# Design review: an antibody Fv against GcrA

The target is the GcrA cell cycle regulator from Nitrobacteraceae; the sequence may be one domain of it.

Target sequence: MMPLIRPWSAEESEKLKAMAEAGASPIKIAAAMKRNVQAVRRQANRLGISLPTTRETRKRQRALEAEATRSSA

Starting antibody Fv, with heavy chain (HC) and light chain (LC) each numbered sequentially: VH: EVQLAESGGGLVQPGGSLRLSCAASGFTFSDYAMHWVRQVTGNGLEWVSTISDGGSTYYSDSVKGRFTVSRENAKNALFLQINGLRAGDTAVYYCARGGIGVRTYFALWGRGTLVTVSS VL: DIQMTQSPSSLSASLGDRVTITCRASQTVGFSVNWYQQKPGKAPKLLIYGTAVLAIGVPSRFSGSGSGTDFTLTISSLQPEDFATYYCQQGYDTSRFTFGQGTRLEIK

The two are predicted to dock like this:
């Protein structure tokens, strides 16, 4: 039994690009497109599309936490 | 808590002016595009104006030349100067914030402020 | 301006129904269609952006699809809190945003 690989159509690749430009995280894109996250990351890399990394997501979260700390001080 | 709070609405005569304000809190205001969207009671939504995080301004055709959007990042405040008011400008005016790093949709909305232009 | 036309203008449905609302653009908007829910006396709330991406806190019974000029919002199993007015909006022309005229969803 071999696993099936679902290829990416041109339309799906344009949809991925549009979602990335709208600021959707790889997890959100995967959910919206009904794909696993690694498939999304792989296709984005193949197309040269920049997606938010886990590092960038953590950086934004830390910035929000720092703002909250200053507000409560 | 992330919030937008509009103020400055009221009753005004045709040809009059108002200055609408939107106070923002709970996020880094300067990182976001900010928008004004209005709604006539019982009717649909109409985009009015946008100011980008870099300060570029955009206006619907219906308000160009009469409305001026501005921001004061040090005060976490968005403004809309509305001049030459007409009956068709009567609406609830919403302040809205864009998405993270994008301005193609309206992710966060205030409660709105009512502008009524008397006949 | 890119005109956004919603269909139907109003809709009556029962709890548990599958509901579909459509939005047609007067020219291509790629995948740059967003959906909002508005309850009486409240501000609109973002539901979906980028055609199909759920906003934070939006239940998975909401979904979106489409491309180019034809877009849909679907509620898979209608709940009491879903009775509201729904708007589509194009974000393709970021110098001239436009909304659909709205679809009012009511209890049958």

The structures, contacts and binding changes below all came from computation; none was measured in an experiment.

## 1. HC: serine in place of Thr28

Thr28 sat in CDR-H1, at the edge of the interface, where it made only a glancing contact with the target's Glu67. The edit kept the hydroxyl and removed a methyl group.

In this mutant, predicted recognition of the target was essentially intact, so the reference stayed as it was. Ser28 had no lasting contact with the target, and the modelled pose shifted. Probably little was lost because the original contact was so slight.

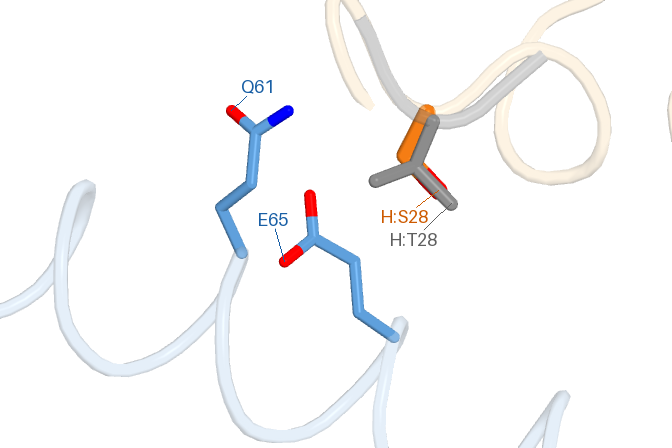
HC serine in place of Thr28, with the old side chain in gray, the new one in orange and target residues Gln61 and Glu65 in blue. Dashes in these pictures mark polar contacts in a single prediction; the text goes by what most predictions agree on, which may be fewer bonds.

## 2. LC: glutamate in place of Ile56

Ile56, in CDR-L2, lightly touched the target's Lys28. The edit exchanged a greasy side chain for a negatively charged one beside that lysine.

Predicted affinity was flagged up, and the mutant became the new reference. Glu56 formed a salt bridge with Lys28, though the pose also shifted. The likely reason is charge: an acid can pair with a lysine, which isoleucine cannot do.

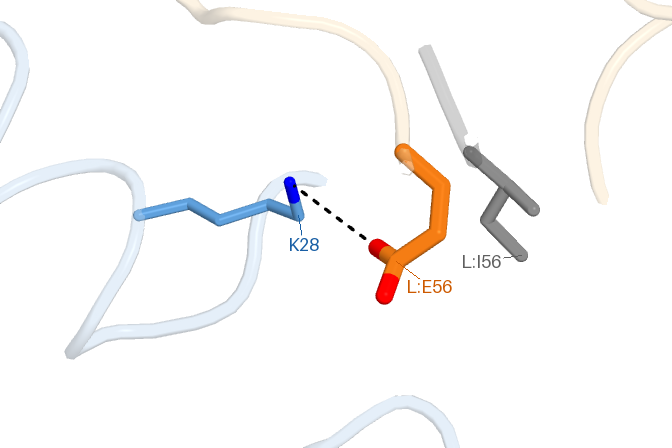
LC glutamate in place of Ile56, shown with the target's Lys28.

## 3. HC: proline in place of Ile100

Ile100 sat in CDR-H3. In the reference pose it just reached the target's Thr57. Proline is also nonpolar, but smaller and more rigid.

The edit was predicted to leave binding about unchanged, and it was not carried forward. Pro100 made a similarly faint contact, now with the target's Arg60. One weak contact had replaced another, which may be why the prediction hardly moved.

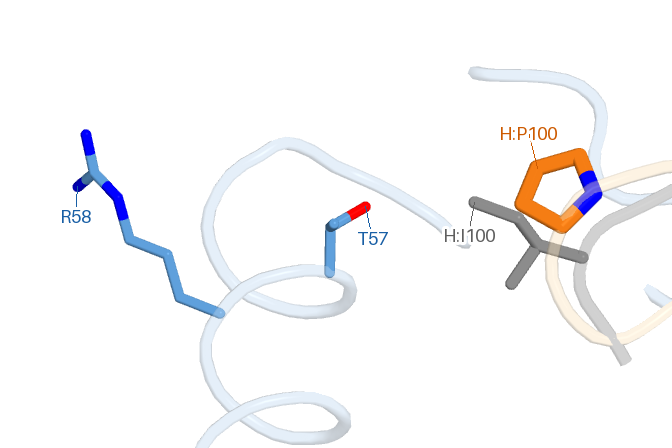
HC proline in place of Ile100, shown with the target's Thr57 and Arg58.

## 4. LC: threonine in place of Val53

Val53, in CDR-L2, was packed against the target's Met19, Ala24 and Lys28. Threonine has nearly the same size and shape, but puts a hydroxyl where valine has a methyl group.

Modeling suggested that the binder lost a great deal of affinity for the target, and the reference was kept. The mutant's pose was too uncertain for its contacts to be read. A plausible reason is that the hydroxyl was poorly suited to a largely nonpolar contact.

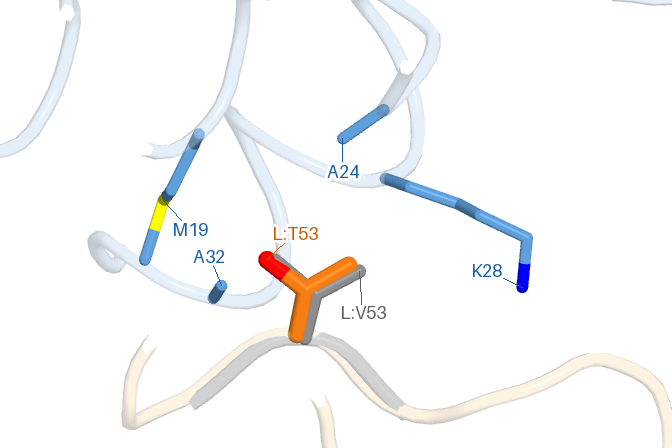
LC threonine in place of Val53, laid onto the earlier design's pose, with the target's Met19, Ala24, Lys28 and Ala32.

## 5. HC: serine in place of Thr104; LC: leucine in place of Phe97

These two edits were made together. Thr104 lay in CDR-H3 and Phe97 in CDR-L3, and neither had a lasting contact with the target.

The pair was predicted to boost affinity, and both edits entered the reference. Neither new residue touched the target steadily. The pose shifted, however, and elsewhere HC Asp31 packed against the target's Arg58 and formed a salt bridge with it, while HC Ser52 hydrogen-bonded to Glu65. Those new polar contacts may have contributed, but the gain cannot be assigned to either edit.

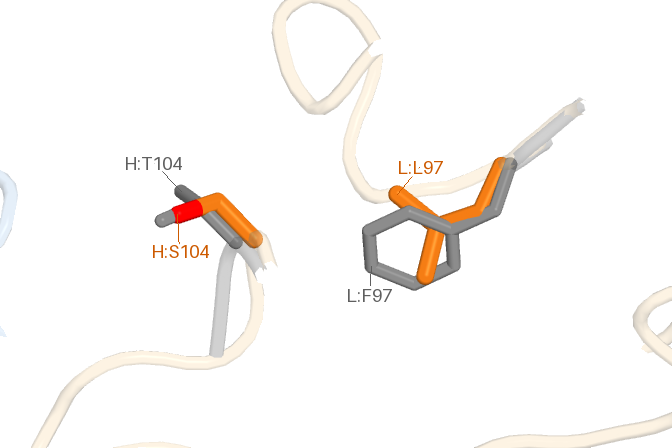
HC serine in place of Thr104 and LC leucine in place of Phe97, with no target residue close enough to be drawn.

## 6. LC: alanine in place of Gly50

Gly50, in CDR-L2, brushed the target's Met19. The edit added a single methyl group.

Predicted recognition of the target was better, and Ala50 was carried forward. It now packed against Met19, a likely benefit of the small nonpolar addition. The pose shifted again, and the HC Asp31 and Ser52 contacts from the previous trial disappeared, so the improved prediction did not depend on keeping them.

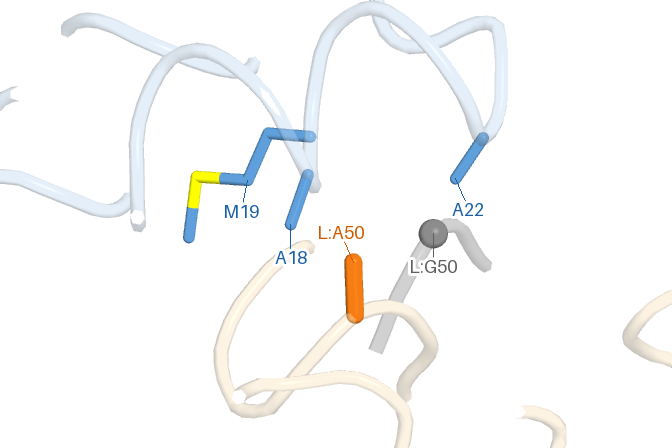
LC alanine in place of Gly50, shown with the target's Ala18, Met19 and Ala22.

## 7. LC: glutamine in place of Leu54

Leu54, in CDR-L2, made a hydrogen bond to the target's Lys28 through its own backbone. Glutamine changed the side chain from nonpolar to polar while leaving that backbone group in place.

Predicted affinity was flagged down, and the edit was dropped. Gln54 still made the backbone hydrogen bond, though the pose moved. The listed contacts therefore do not explain the loss.

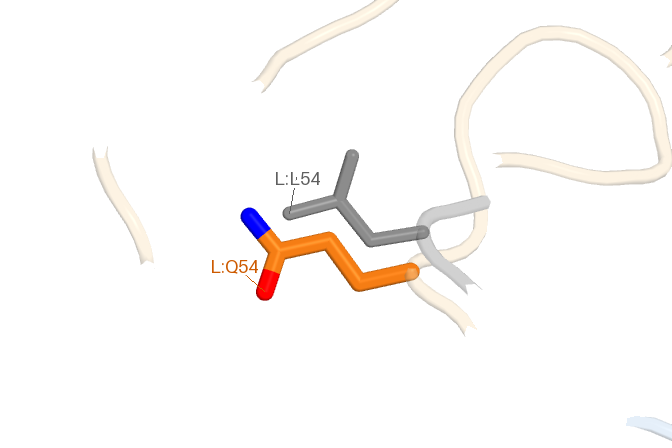
LC glutamine in place of Leu54, with no target residue close enough to be drawn.

## 8. HC: proline in place of Ile100, on the newer reference

This edit had been tried before, but the surroundings had changed: Ile100 now packed against the target's Arg60.

Once more, the edit was predicted to leave binding about unchanged, and the reference stood. Pro100 had no lasting contact with the target, and the pose shifted. The packing on Arg60 evidently counted for little in the prediction, perhaps because other contacts dominated.

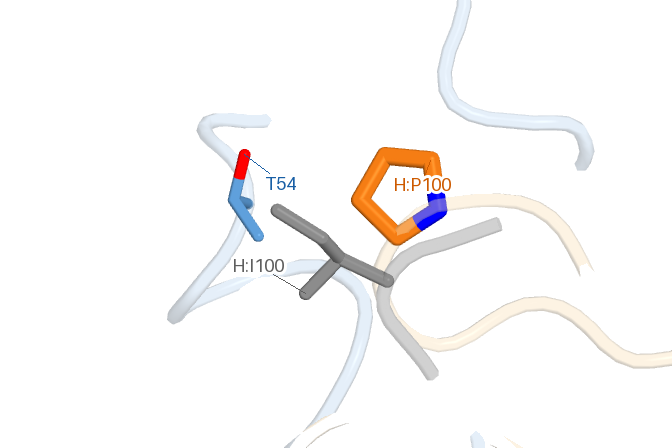
HC proline in place of Ile100 on the newer reference, shown with the target's Thr54.

## 9. LC: tyrosine in place of Phe31

Phe31, in CDR-L1, packed against the target's Glu11, Glu14 and Lys15. Tyrosine kept the aromatic ring and added a hydroxyl.

Modeling suggested that the binder lost affinity for the target, so Phe31 stayed. Tyr31 used its side chain to hydrogen-bond to the backbone of Glu11, and packed against Glu14, Lys15 and Ala18. The extra contacts did not pay off in the prediction; the added polar group may have fitted this site less well than the plain ring.

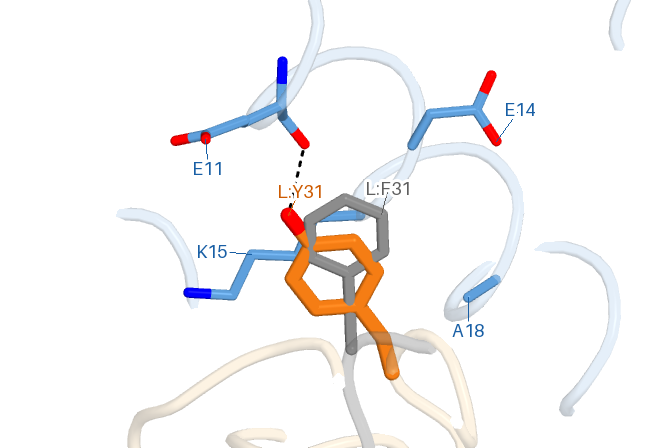
LC tyrosine in place of Phe31, shown with the target's Glu11, Glu14, Lys15 and Ala18.

## 10. HC: threonine in place of Asp53; LC: tryptophan in place of Phe31

Asp53, in CDR-H2, had no steady contact with the target. LC Phe31 held the packing just described, and tryptophan offered a larger aromatic surface there.

The double edit was predicted to compromise affinity, and neither change was kept. Thr53 remained without contact. Trp31 kept all three of phenylalanine's contacts and added Ala18. Excess bulk at position 31 is one possible reason, but the HC edit came with it and the effects cannot be separated.

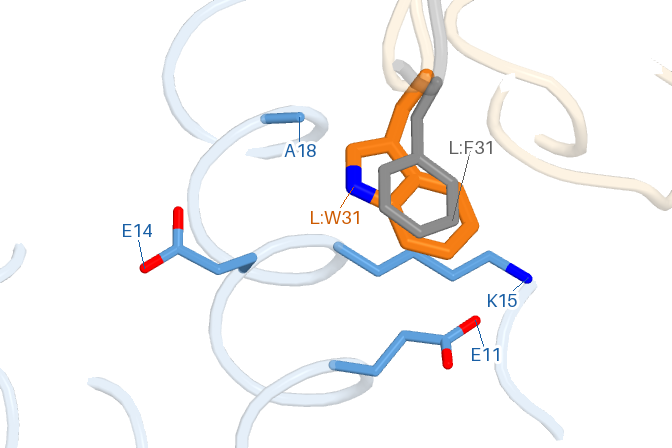
LC tryptophan in place of Phe31, from the mutant that also carried HC threonine in place of Asp53, shown with the target's Glu11, Glu14, Lys15 and Ala18.

## 11. LC: aspartate in place of Phe31 and isoleucine in place of Glu56

One edit put a short acid where Phe31 packed near Glu11, Glu14 and Lys15. The other returned position 56 to its starting residue, removing the partner of the target's Lys28.

Predicted recognition of the target was much poorer, and the reference was unchanged. No dependable pose emerged, so the new contacts are unknown. Losing the ring, placing an acid near two glutamates and giving up the salt bridge could all have hurt; the trial does not apportion the blame.

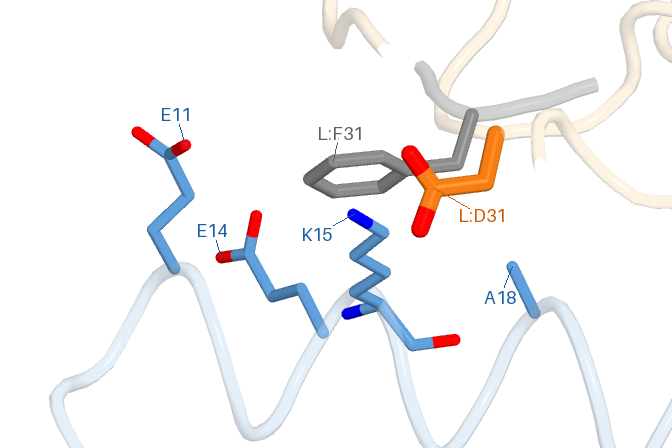
LC aspartate in place of Phe31, from the mutant that also carried isoleucine in place of Glu56, laid onto the earlier pose with the target's Glu11, Glu14, Lys15 and Ala18.

## 12. LC: aspartate in place of Ala55

Ala55, in CDR-L2, grazed the target's Lys28, the same lysine that Glu56 engaged. The edit placed a second acid next to the first.

Predicted affinity was flagged down, and Ala55 was retained. Asp55 still only grazed Lys28, and the pose shifted. With Glu56 already paired to that lysine, another negative charge was probably of little use.

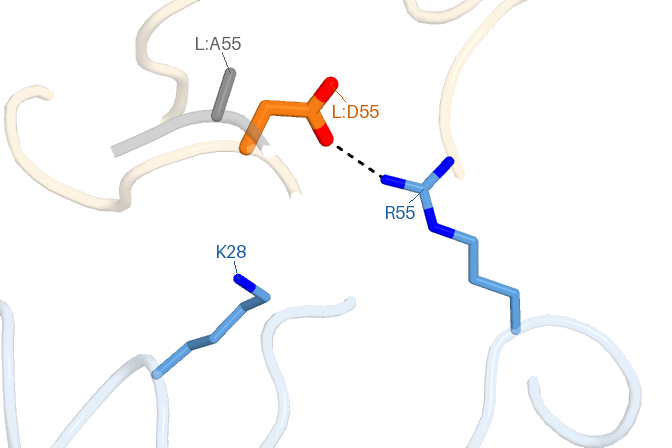
LC aspartate in place of Ala55, shown with the target's Lys28 and Arg55.

## 13. HC: tyrosine in place of Asp31; LC: threonine in place of Phe31

HC Asp31, in CDR-H1, had no steady contact in the current reference. LC Phe31 still packed against the target's Glu11, Glu14 and Lys15, and threonine would remove its ring.

Together the edits were predicted to weaken binding severely, and both were set aside. The pose was not reliable enough to show what either new residue touched. Loss of the aromatic surface is a reasonable suspect, though the HC edit may have contributed.

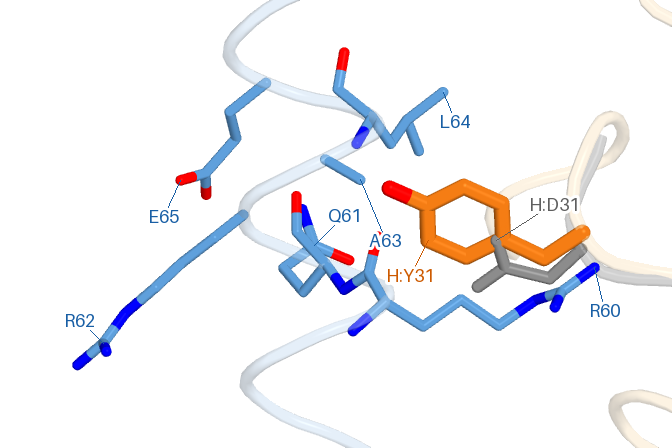
HC tyrosine in place of Asp31, from the mutant that also carried LC threonine in place of Phe31, laid onto the earlier pose with target residues Arg60 to Glu65.

## 14. LC: tryptophan in place of Ala52

Ala52, in CDR-L2, lay lightly against the target's Lys15, Met19 and Ala32. Tryptophan is far larger.

Modeling suggested a large loss of affinity for the target, and Ala52 was kept. Trp52 did pack against Lys15 and Met19, but the pose shifted. LC Phe31 lost its packing on Glu11 and Lys15, and HC Val102 exchanged its packing on Ala22 for a backbone-to-backbone hydrogen bond with Glu21. The bulky ring probably gained its own contacts at its neighbors' expense.

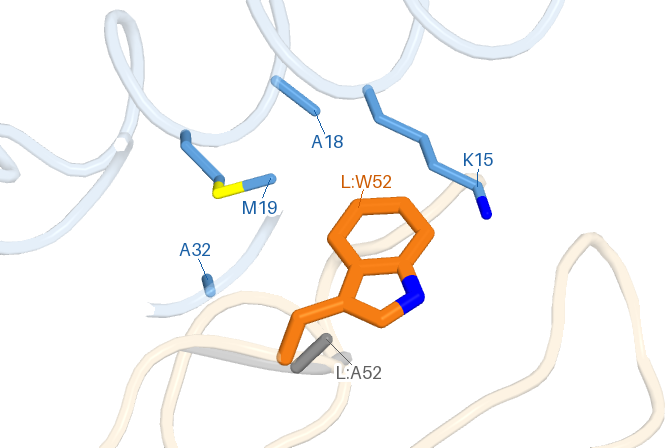
LC tryptophan in place of Ala52, shown with the target's Lys15, Ala18, Met19 and Ala32.

## 15. HC: serine in place of Val102; LC: asparagine in place of Phe31

Val102, in CDR-H3, packed against the target's Ala22, while LC Phe31 covered Glu11, Glu14 and Lys15. Both edits replaced nonpolar side chains with smaller polar ones.

The pair was predicted to compromise affinity badly, and the reference stayed put. The modelled pose was too uncertain to reveal new contacts. Loss of nonpolar surface at two places is the likely reason, with no way to tell which mattered more.

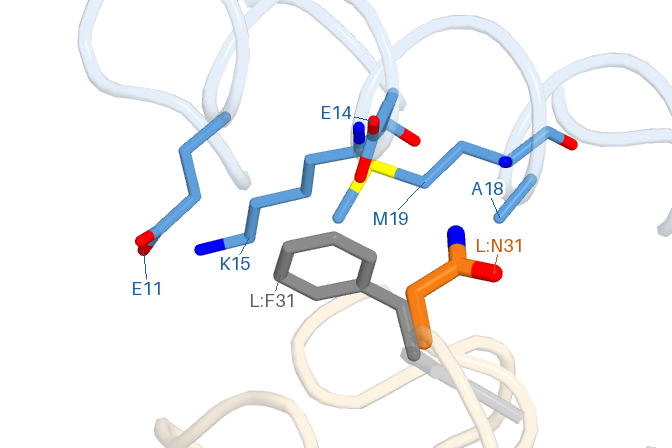
LC asparagine in place of Phe31, from the mutant that also carried HC serine in place of Val102, laid onto the earlier pose with the target's Glu11, Glu14, Lys15, Ala18 and Met19.

## 16. HC: serine in place of Tyr105

Tyr105, in CDR-H3, did two jobs at the target's Ala22: its side chain hydrogen-bonded to the backbone there, and it packed against the residue. Serine kept a hydroxyl but lost the ring.

Predicted recognition of the target was much poorer, and Tyr105 was retained. Ser105 made no lasting contact, and the pose shifted. The small side chain probably could not replace either of tyrosine's interactions.

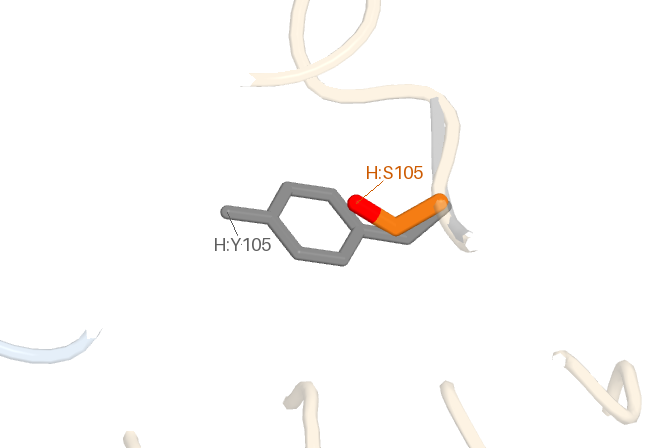
HC serine in place of Tyr105, with no target residue close enough to be drawn.

## 17. LC: serine in place of Arg96

Arg96, in CDR-L3, had no steady contact with the target. The edit removed a long, positively charged side chain.

Predicted affinity was flagged down, and the edit was not adopted. Ser96 also lacked a steady contact, and the pose shifted. Nothing in the contacts accounts for the drop.

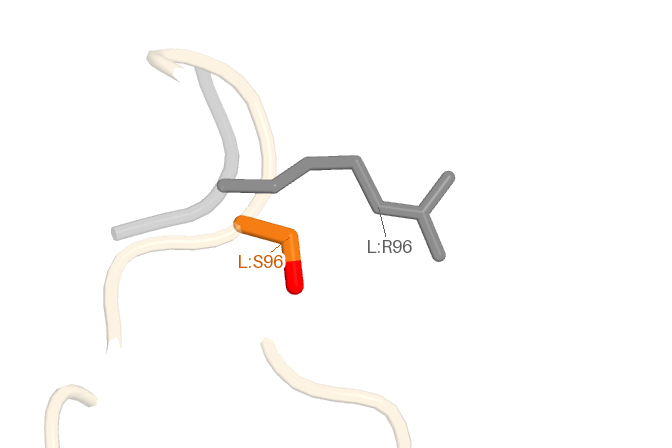
LC serine in place of Arg96, with no target residue close enough to be drawn.

## 18. HC: tryptophan in place of Asp31

Asp31 again started without a steady contact with the target. Here the HC edit was made alone, replacing a small acid with a large aromatic residue.

It was predicted to weaken binding, and Asp31 stayed. Trp31 found no lasting contact of its own. The pose shifted, and HC Val102 gave up its packing on Ala22 for a backbone-to-backbone hydrogen bond with Glu21. That lost packing may be part of the reason.

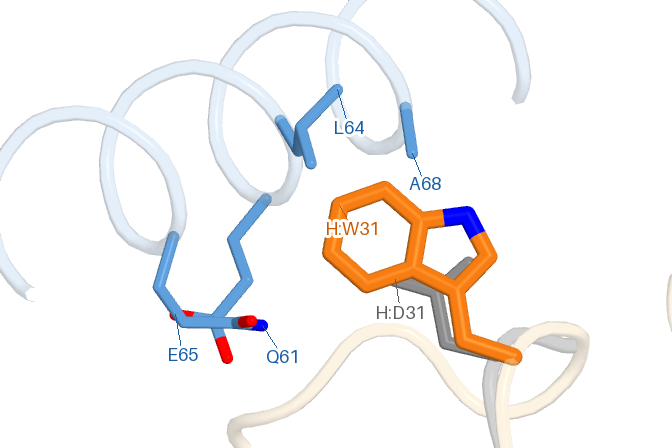
HC tryptophan in place of Asp31, shown with the target's Gln61, Leu64, Glu65 and Ala68.

## The final design

The best design was the reference set in trial 6. It carried HC Ser104 and LC Ala50, Glu56 and Leu97, and its predicted binding was far better than the starting antibody's.

Final sequence: VH: EVQLAESGGGLVQPGGSLRLSCAASGFTFSDYAMHWVRQVTGNGLEWVSTISDGGSTYYSDSVKGRFTVSRENAKNALFLQINGLRAGDTAVYYCARGGIGVRSYFALWGRGTLVTVSS VL: DIQMTQSPSSLSASLGDRVTITCRASQTVGFSVNWYQQKPGKAPKLLIYATAVLAEGVPSRFSGSGSGTDFTLTISSLQPEDFATYYCQQGYDTSRLTFGQGTRLEIK

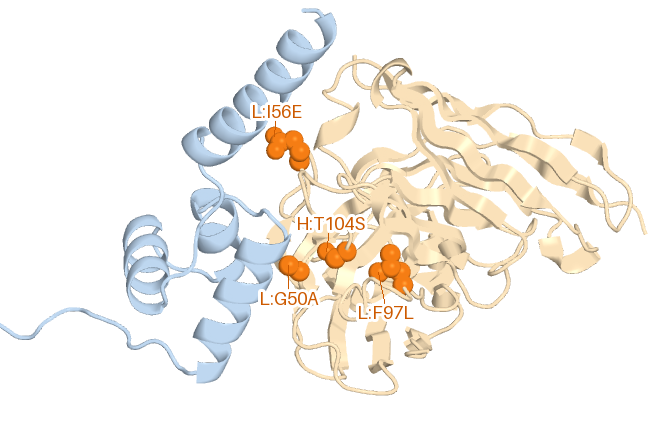
The whole final complex, with the target in pale blue, the binder in pale orange and the side chains that differ from the start as orange spheres.

## What GcrA wants from a binder

The predictions favor a mostly nonpolar light-chain surface with one well-placed acid. At LC 31, phenylalanine against Glu11, Glu14 and Lys15 outperformed every alternative. Tyrosine alone was worse; tryptophan, aspartate, threonine and asparagine also fared worse, but always alongside another edit.

In CDR-L2, small nonpolar residues suit the area around Met19: alanine at 50, valine at 53, and alanine rather than tryptophan at 52. Lys28 favors glutamate at 56, while a further acid at 55 did not help. Leucine at 54 is worth keeping, although its backbone hydrogen bond does not explain why.

On the heavy chain, Tyr105 is the clearest requirement, both packing and hydrogen-bonding at Ala22. Val102 probably helps there too, but its replacement was never tested alone. Position 100 tolerated proline twice.

The predictions advise against bulk at LC 52, polar replacements at LC 53 and tryptophan at HC 31. They also caution against treating residues without contacts as free to change: LC Arg96 touched nothing steadily, yet replacing it was predicted to cost affinity.